A tryptophan, with its broad aromatic ring, sits on a helix at this binding site, near loops and strands that offer a mix of hydrophobic side chains, arginines and backbone groups. The target is a DUF2513 domain-containing protein from Pelomicrobium methylotrophicum, and its partner is an 82-residue minibinder. All structures and binding outcomes here are computer predictions, not measurements.

The target sequence is: MSTRPAASICWRSTTPTSGAEVRLDWECARAILKALEDLPEPEGRLMPGDVAGWPWQVVSHHIELLGEAGLIKAQCVRALGTEPLCYGQRLTFAGHELLSAMRQQTLWNRVKARVRDAGLEMTVEAIKSAAAAIARELIGG

The binder starts as: DFLEKFKGKSLKEKYKILRKYYDENKDEVVKASGDLSEEDFEIRFEQAERMLKKEEEFGEETIEDYLDKFIEGMNEIVEKMQ

Predicted structure:
């Protein structure tokens, strides 16, 4: 059996379990927001099983966080021997506004670069501010 | 024995057995759960369906872990019904 020193406790993958620190993954958040906008039915729901590329538990947790942030309407069902299962119902107005900065890959890449170059952490406000600045540059020439 | 129904079954078979049992015993299962609604169960089934549709992307091991935990949770409820 491979032993892991105490230092390995500080590293985390994108698949957290109990006791793990979970960081917001903005690519996961973007995938959720885009998927909610693209829901084929107004009464449909976005399940963690609809968003591949991350463990379903990670997607479920991001759905919960985005709901708590007021960017989406989300619901979480109670645990049945497992982690809570959260699903998305729709974007809020704030969610739609944020997605406008993230929807198109070229703009999103520019937003990320601008936030990074400013030395800032990625936050909702940083994303919106960067997108607004880019938009002003494009419009104003 | 409830758990015995699932031994040696494929992922799709596990889903179908669990779904059938729930559909046939819905009222009793919901009541015995205490605080879970029909919607809570349906959402859990829907998640399984979504992952099964993307089996190659999620992997069999991930889907089986989800289903086995769901089955164990259901077993706890079934034991209360007896």
């Amino acid at each position: 059996m491979s032993t892991r020193p105490a230092a390995s406790i500080c590293w985390r993958s994108t698949t957290p379990t109990s006791g793990a620190e979970v960081r917001l993954d903005w690519e996961c958040a973007r995938a959720i927001l885009k998927a909610l906008e693209d829901l084929p039915e107004p009464e449909g729901r976005l399940m963690p099983g609809d968003v591949a590329g991350w463990p379903w538990q990670v997607v479920s947790h991001h759905i919960e966080l985005l709901g708590e942030a007021g960017l989406i309407k989300a619901q979480c069902v109670r645990a049945l021997g497992t982690e809570p299962l959260c699903y998305g119902q729709r974007l809020t107005f704030a969610g739609h506004e944020l997605l406008s900065a993230m929807r198109q890959q070229t703009l999103w890449n520019r937003v990320k670069a601008r936030v990074r170059d400013a030395g800032l952490e990625m936050t909702v406000e940083a994303i919106k501010s960067a997108a607004a600045a880019i938009a002003r540059e494009l419009i104003g020439g | 024995d409830f758990l015995e129904k699932f031994k040696g079954k494929s992922l799709k078979e596990k889903y179908k057995i669990l779904r059938k049992y729930y559909d046939e015993n819905k009222d009793e299962v919901v009541k015995a759960s205490g605080d879970l609604s029909e919607e809570d169960f349906e959402i859990r089934f829907e998640q399984a369906e979504r992952m099964l549709k993307k089996e190659e992307e999620f992997g069999e091991e991930t889907i089986e872990d989800y289903l086995d935990k769901f089955i164990e949770g259901m077993n706890e409820i079934v034991e209360k019904m007896q």

Each variant is made from the best design so far and compared with it. Mutations are always in the binder.

The binder's Ile43 lies against the target's Arg45, Met47, Val77, Leu85 and Tyr87, and its Phe70 against Leu80. True or false: mutating isoleucine 43 to leucine and phenylalanine 70 to glutamine strengthens binding. False; predicted binding gets weaker. Leu43 misses the target's Leu85, and Gln70 only grazes Leu80. Either loss of hydrophobic contact could be responsible.

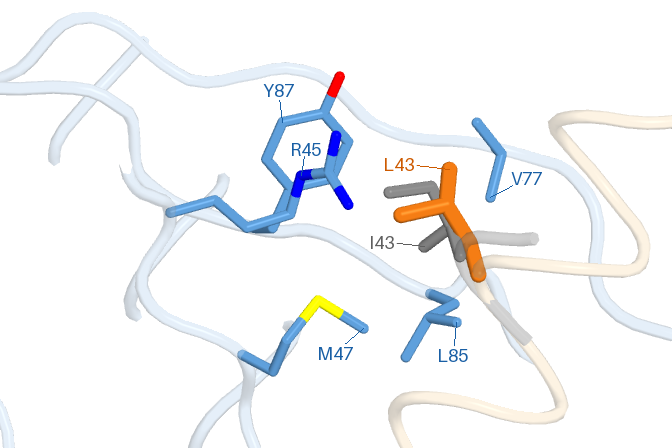
Isoleucine 43 to leucine near the target's Met47, Val77 and Leu85, with the old side chain gray, the new one orange and target residues blue. Here and below, any dashes link polar atoms that lie close in one sampled model; the text follows the consensus of the predictions, so the two can differ.

Met51, on the binder's third helix, rests on the target's Trp56. Does mutating methionine 51 to alanine weaken the interaction? Yes, in the model it does. Alanine just brushes the target's Gly49 and is probably too short to cover the tryptophan ring.

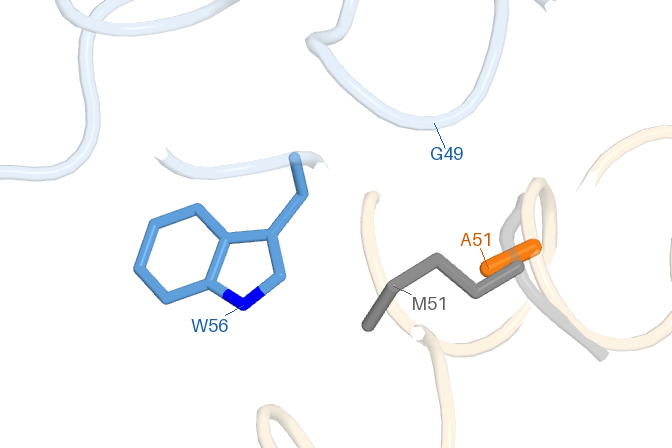
Methionine 51 to alanine, with the target's Gly49 and Trp56.

The binder's loop residue Glu57 touches the target's Ala52. In what direction, if any, would glutamate 57 to glutamine move binding? The prediction stays about level, and the mutation is not kept. Glutamine makes the same contact, suggesting that the negative charge matters little here.

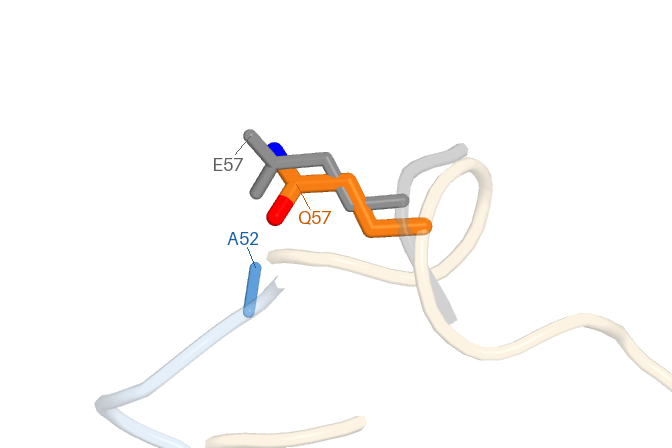
Glutamate 57 to glutamine, beside the target's Ala52.

Gln47, on the binder's third helix, contacts the target's Pro48 and Leu85 and hydrogen-bonds to the backbone of Gly49. Following mutation of glutamine 47 to glutamate, how does the binder compare with the best design so far? It is predicted to bind far worse, and the model cannot place it reliably. Glutamate has nearly the same shape, but it lacks the amide's hydrogen-bond donor and may bring a charge into a sheltered spot.

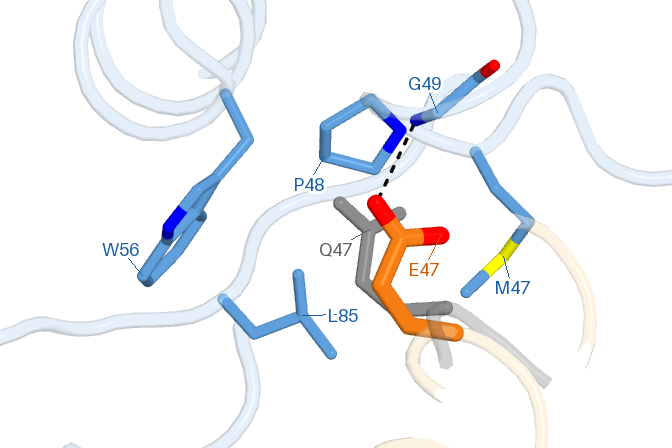
Glutamine 47 to glutamate, near the target's Pro48, Gly49 and Leu85.

Phe58, in a binder loop, lies over the target's Gly49 and Ala52. Would phenylalanine 58 to tyrosine be expected to raise or lower binding? Lower it, most likely. The ring still meets Gly49 but leaves Ala52, perhaps shifting to accommodate its new hydroxyl.

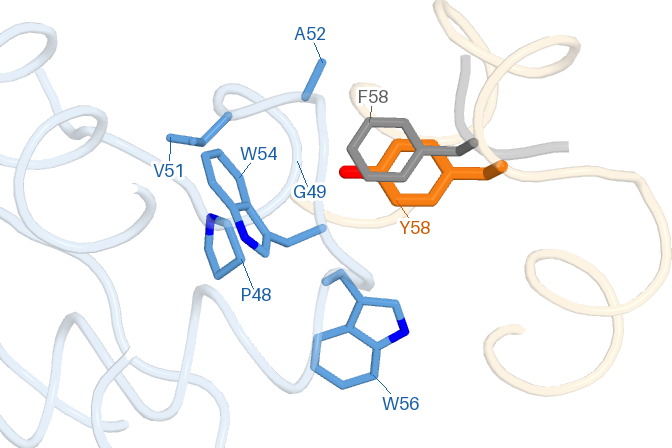
Phenylalanine 58 to tyrosine, with the target's Gly49, Ala52 and Trp56.

From the binder's fourth helix, Tyr66 leans on the target's Trp56. True or false: tyrosine 66 to tryptophan strengthens binding. False; the modelled interaction weakens. The larger ring keeps Trp56 and reaches Leu85, but the binder's Glu46 loses its packing against the target's Arg45 and Met47. Extra bulk here may unsettle the fit elsewhere.

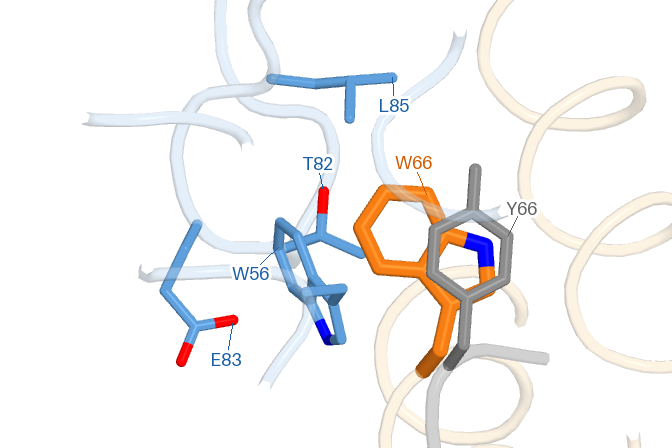
Tyrosine 66 to tryptophan, near the target's Trp56 and Leu85.

The binder's Glu39 forms a salt bridge with the target's Arg45 and a hydrogen bond with Tyr87, while Met51 touches Trp56. Does mutating glutamate 39 to alanine and methionine 51 to phenylalanine weaken the interaction? Yes, predicted binding falls. Phe51 stays on Trp56, but Ala39 has no lasting contact. The vacancy at 39 is a plausible cause, though the phenylalanine may contribute.

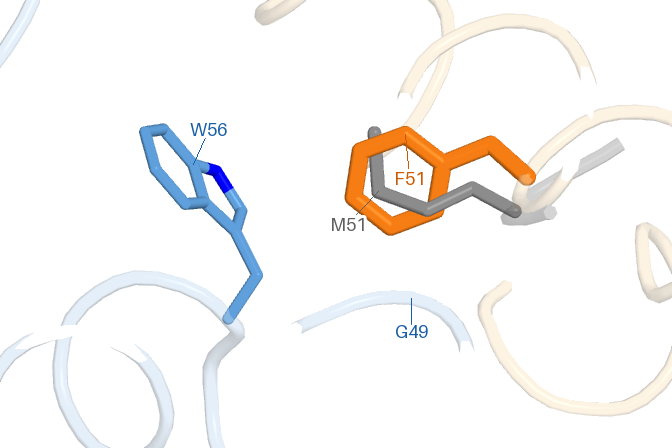
Methionine 51 to phenylalanine, with the target's Gly49 and Trp56.

The binder's Phe41 touches the target's Leu80, and Ile43 nestles in the patch around Met47 and Val77. Which way, if either, would phenylalanine 41 to methionine with isoleucine 43 to tryptophan move binding? Sharply downward in the prediction, with no trustworthy bound arrangement. Tryptophan may be too large for the patch, but its effect cannot be separated from that of Met41.

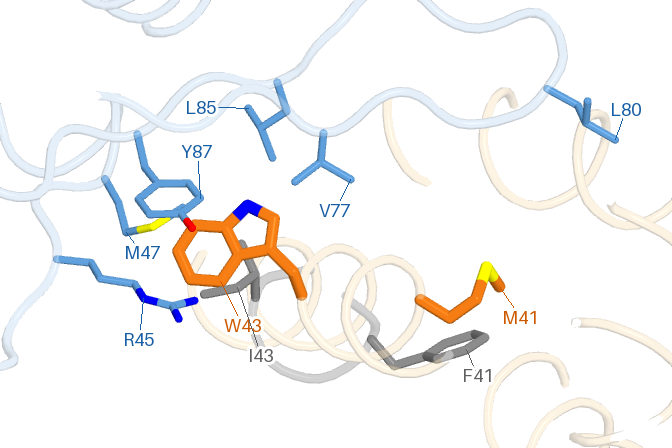
Isoleucine 43 to tryptophan and phenylalanine 41 to methionine, near the target's Met47, Val77, Leu80 and Tyr87.

The binder's Arg44 lies along the target's Leu80 and Leu85 and hydrogen-bonds to Thr82 and the backbones of Arg78 and Glu83. Its Lys54 bonds to the backbone of the target's Asp50. After arginine 44 to methionine and lysine 54 to arginine, how does the binder compare? It is predicted to bind better, and both mutations are carried forward.

Met44 gives up the hydrogen bonds and sits against the target's Ala79, Leu80 and Leu85, while Arg54 preserves the bond to Asp50. The binder's Leu36 also reaches Ala79. A nonpolar side chain may suit these nonpolar neighbours better than a charged one, although neither mutation is tested alone.

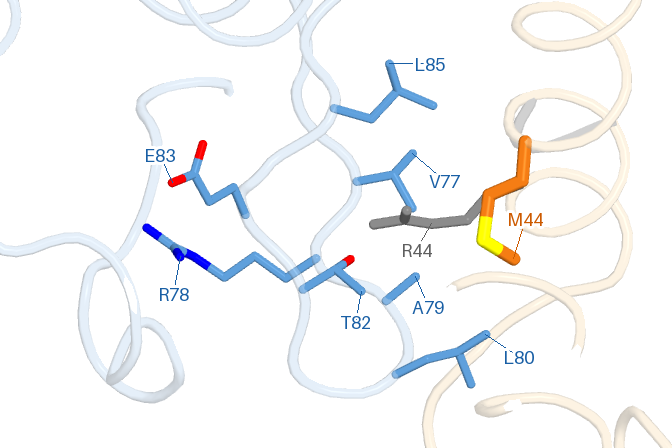
Arginine 44 to methionine, with the target's Ala79, Leu80 and Leu85.

In this design, Glu57 still touches the target's Ala52, and Tyr66 its Trp56. Relative to it, would glutamate 57 to lysine with tyrosine 66 to alanine raise or lower binding? The model expects a large drop. Lys57 retains Ala52, whereas Ala66 hardly reaches Trp56. Losing the ring is the likelier cause, but the charge reversal could also matter.

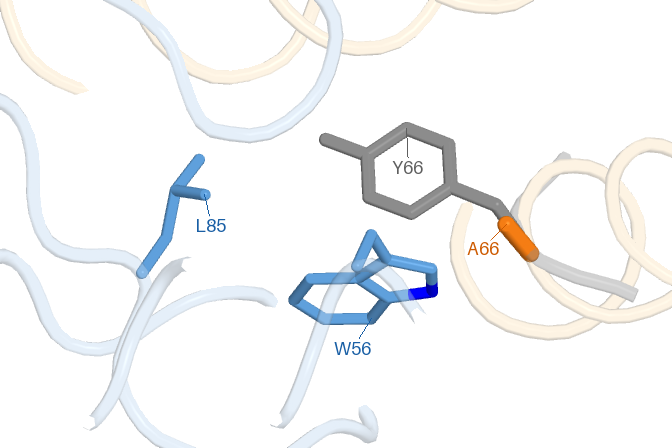
Tyrosine 66 to alanine, near the target's Trp56 and Leu85.

The binder's Ile43 remains among the target's Arg45, Met47, Val77, Leu85 and Tyr87. True or false: isoleucine 43 to phenylalanine strengthens binding. False; predicted binding is much weaker. The ring keeps the hydrophobic partners but loses Arg45, against which the binder's Glu46 also stops packing. The patch seems to select for shape as well as hydrophobicity.

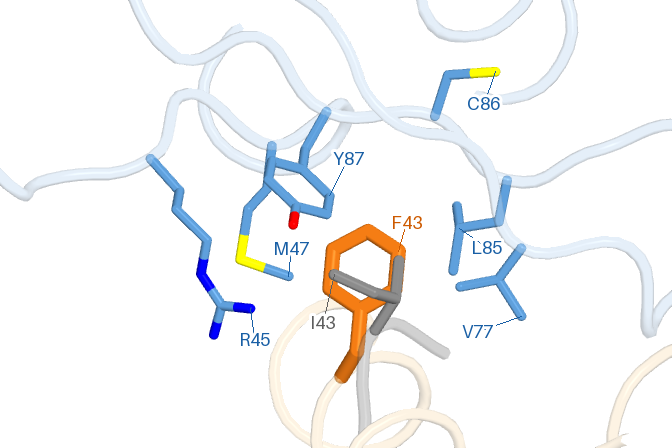
Isoleucine 43 to phenylalanine, among the target's Arg45, Met47, Val77, Leu85 and Tyr87.

Does isoleucine 43 to glutamine, facing those same target residues, weaken the interaction? Yes, greatly, according to the model, which finds no dependable way to seat the binder. Glutamine lacks isoleucine's compact branching, and its polar amide is probably costly to bury here.

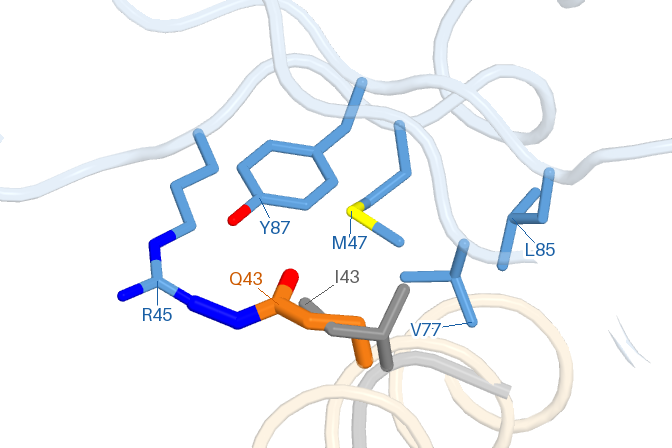
Isoleucine 43 to glutamine, facing the target's Met47, Val77 and Tyr87.

The binder's Arg50 stretches over the target's Met47 and Gly49 to a salt bridge with Asp50, and neighbouring Met51 meets Trp56. In what direction, if any, would arginine 50 to methionine with methionine 51 to phenylalanine move binding? Downward, by prediction. Met50 keeps Met47 and Gly49, and Phe51 keeps Trp56, but the salt bridge goes, as does the hydrogen bond from the binder's Gln47 to Gly49. Those losses could explain the decline, though Phe51 appears in both this and an earlier weaker variant and may share the blame.

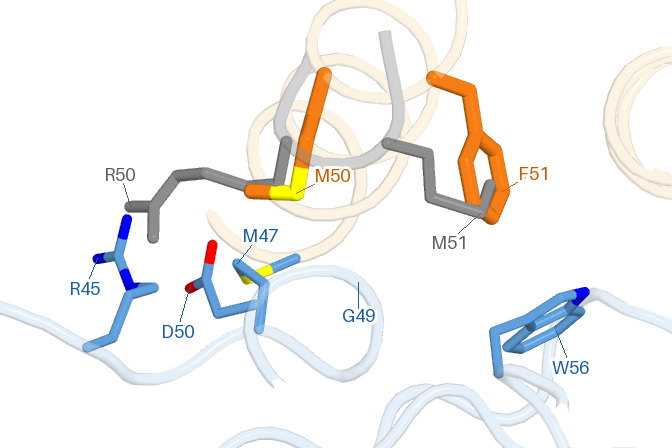
Arginine 50 to methionine and methionine 51 to phenylalanine, with the target's Met47, Asp50 and Trp56.

The binder's Gln47 bonds to the target's Gly49 backbone, and Arg50 pairs with Asp50. Following glutamine 47 to arginine and arginine 50 to threonine, how does the binder compare with the best design so far? Its computed binding is far worse. The binder shifts position, with Arg47 lying against the target's Trp56 and Leu85 and Thr50 making no stable contact. Removing both polar links probably loosens its hold on this stretch.

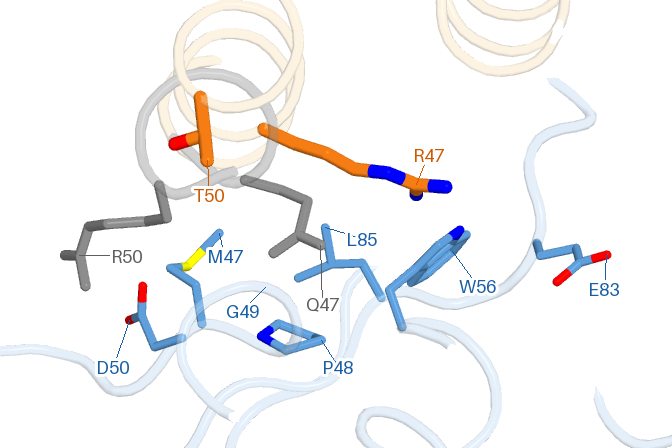
Glutamine 47 to arginine and arginine 50 to threonine, near the target's Gly49, Asp50, Trp56 and Leu85.

Besides its hydrogen bond, the binder's Gln47 has nonpolar contact with the target's Pro48 and Leu85. Would glutamine 47 to isoleucine be expected to raise or lower binding? Lower it, and by a lot; the predicted placement becomes uncertain. Isoleucine cannot bond to the Gly49 backbone. Together with glutamate and arginine, it suggests a need for a neutral hydrogen-bond donor of glutamine's length.

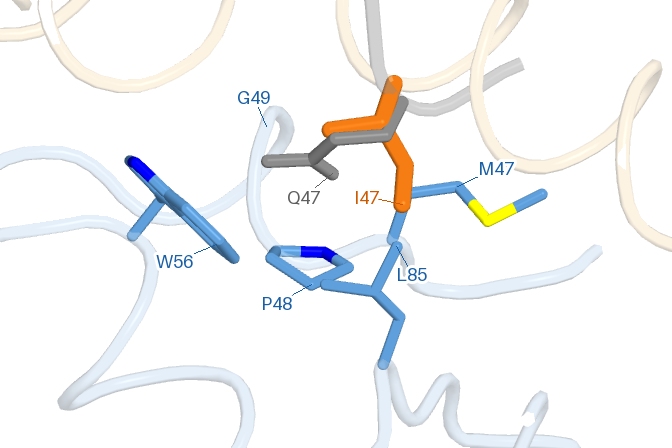
Glutamine 47 to isoleucine, with the target's Pro48, Gly49 and Leu85.

Glu46, on the binder's third helix, touches the target's Met47 and forms a salt bridge with Arg45. True or false: glutamate 46 to tyrosine strengthens binding. False; the model predicts weaker binding. Tyrosine keeps only Met47, which the binder's Ile43 no longer touches. The ring apparently cannot make up for the lost charge pair.

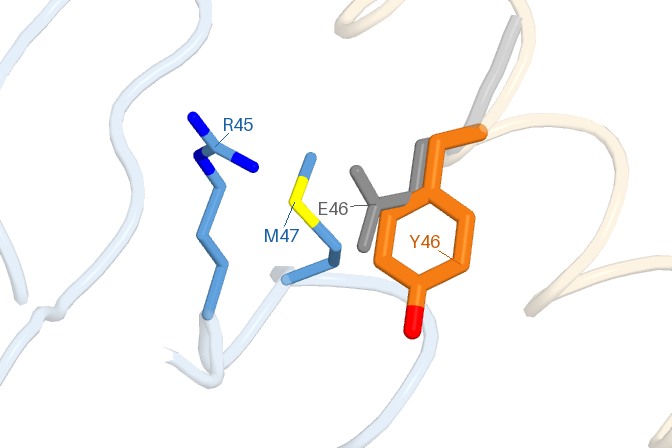
Glutamate 46 to tyrosine, beside the target's Arg45 and Met47.

On the same helix, Glu39 also forms a salt bridge with the target's Arg45. Does glutamate 39 to phenylalanine weaken the interaction? No, the predicted interaction tightens, and the mutation is kept. The ring settles against the target's Arg45, Val77 and Tyr87. Nearby, the binder's Asp35 and Leu36 regain Arg78, and Phe41 regains Leu80. Phenylalanine probably covers a surface that alanine could not reach, while Glu46 still supplies a negative partner for Arg45.

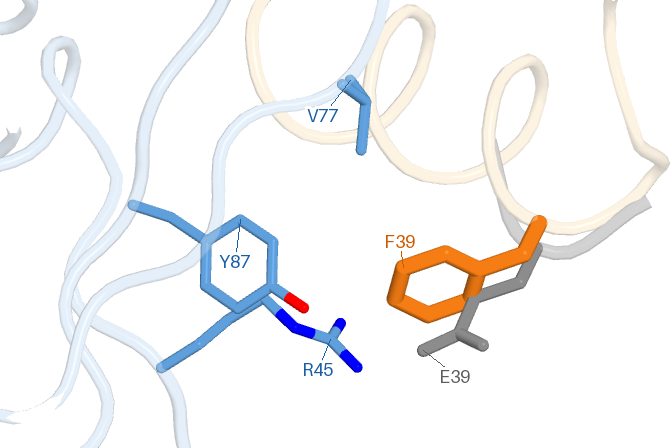
Glutamate 39 to phenylalanine, with the target's Arg45, Val77 and Tyr87.

Asp35, in a binder loop, now pairs with the target's Arg78. In what direction, if any, would aspartate 35 to valine move binding? The prediction moves downward. Valine finds no steady partner, and the binder's Leu36, Phe39 and Phe41 lose Arg78, Val77 and Leu80, respectively. The salt bridge may help hold this end of the interface in place.

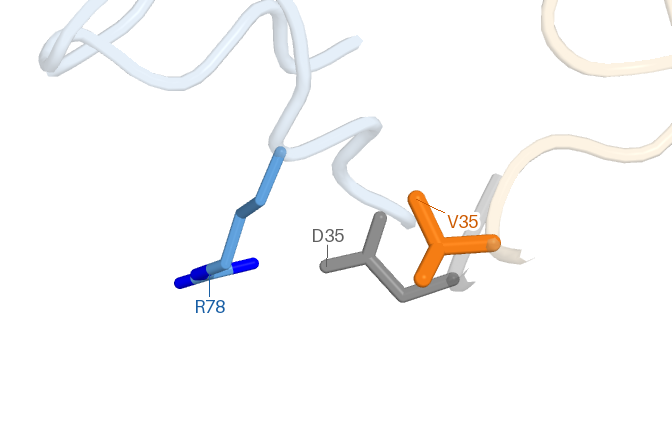
Aspartate 35 to valine, near the target's Arg78.

The best design overall combines arginine 44 to methionine, lysine 54 to arginine and glutamate 39 to phenylalanine. It is predicted to bind far better than the starting design, with a confidently modelled interface.

Its sequence is: DFLEKFKGKSLKEKYKILRKYYDENKDEVVKASGDLSEFDFEIMFEQAERMLKREEEFGEETIEDYLDKFIEGMNEIVEKMQ

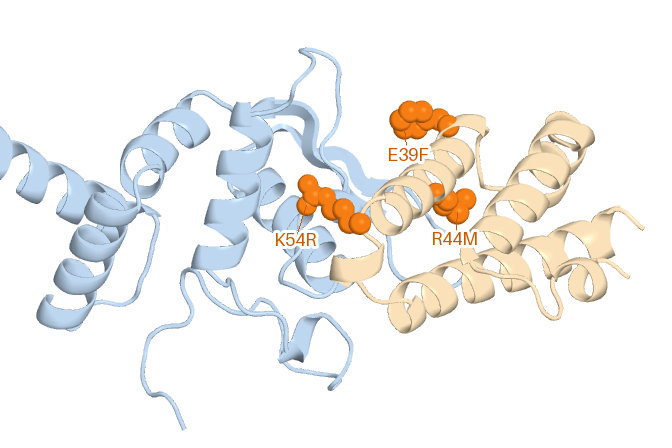
The whole final complex, with the target pale blue, the binder pale orange and the side chains that differ from the start as orange spheres.

For this target, the predictions favor an interface built around the binder's third helix. Position 43 is best served by isoleucine, fitted to the target's Met47, Val77, Leu85 and Tyr87, and position 47 by glutamine, bonded to the Gly49 backbone. Phenylalanine at 39 extends the nonpolar contact. Methionine at 44, against the target's Ala79 and Leu80, is favored together with arginine at 54.

Around this core, the predictions favor acidic binder residues at 35 and 46 for the target's Arg78 and Arg45 and, less certainly, arginine at 50 for its Asp50. The target's Trp56 is best covered by the binder's Met51 and Tyr66, with Phe58 over nearby Gly49 and Ala52, while position 57 accepts glutamate or glutamine. The changes to avoid are aromatic or polar side chains at 43, replacement of Gln47, alanine or larger rings facing Trp56, and the loss of a salt bridge without substantial new packing in return.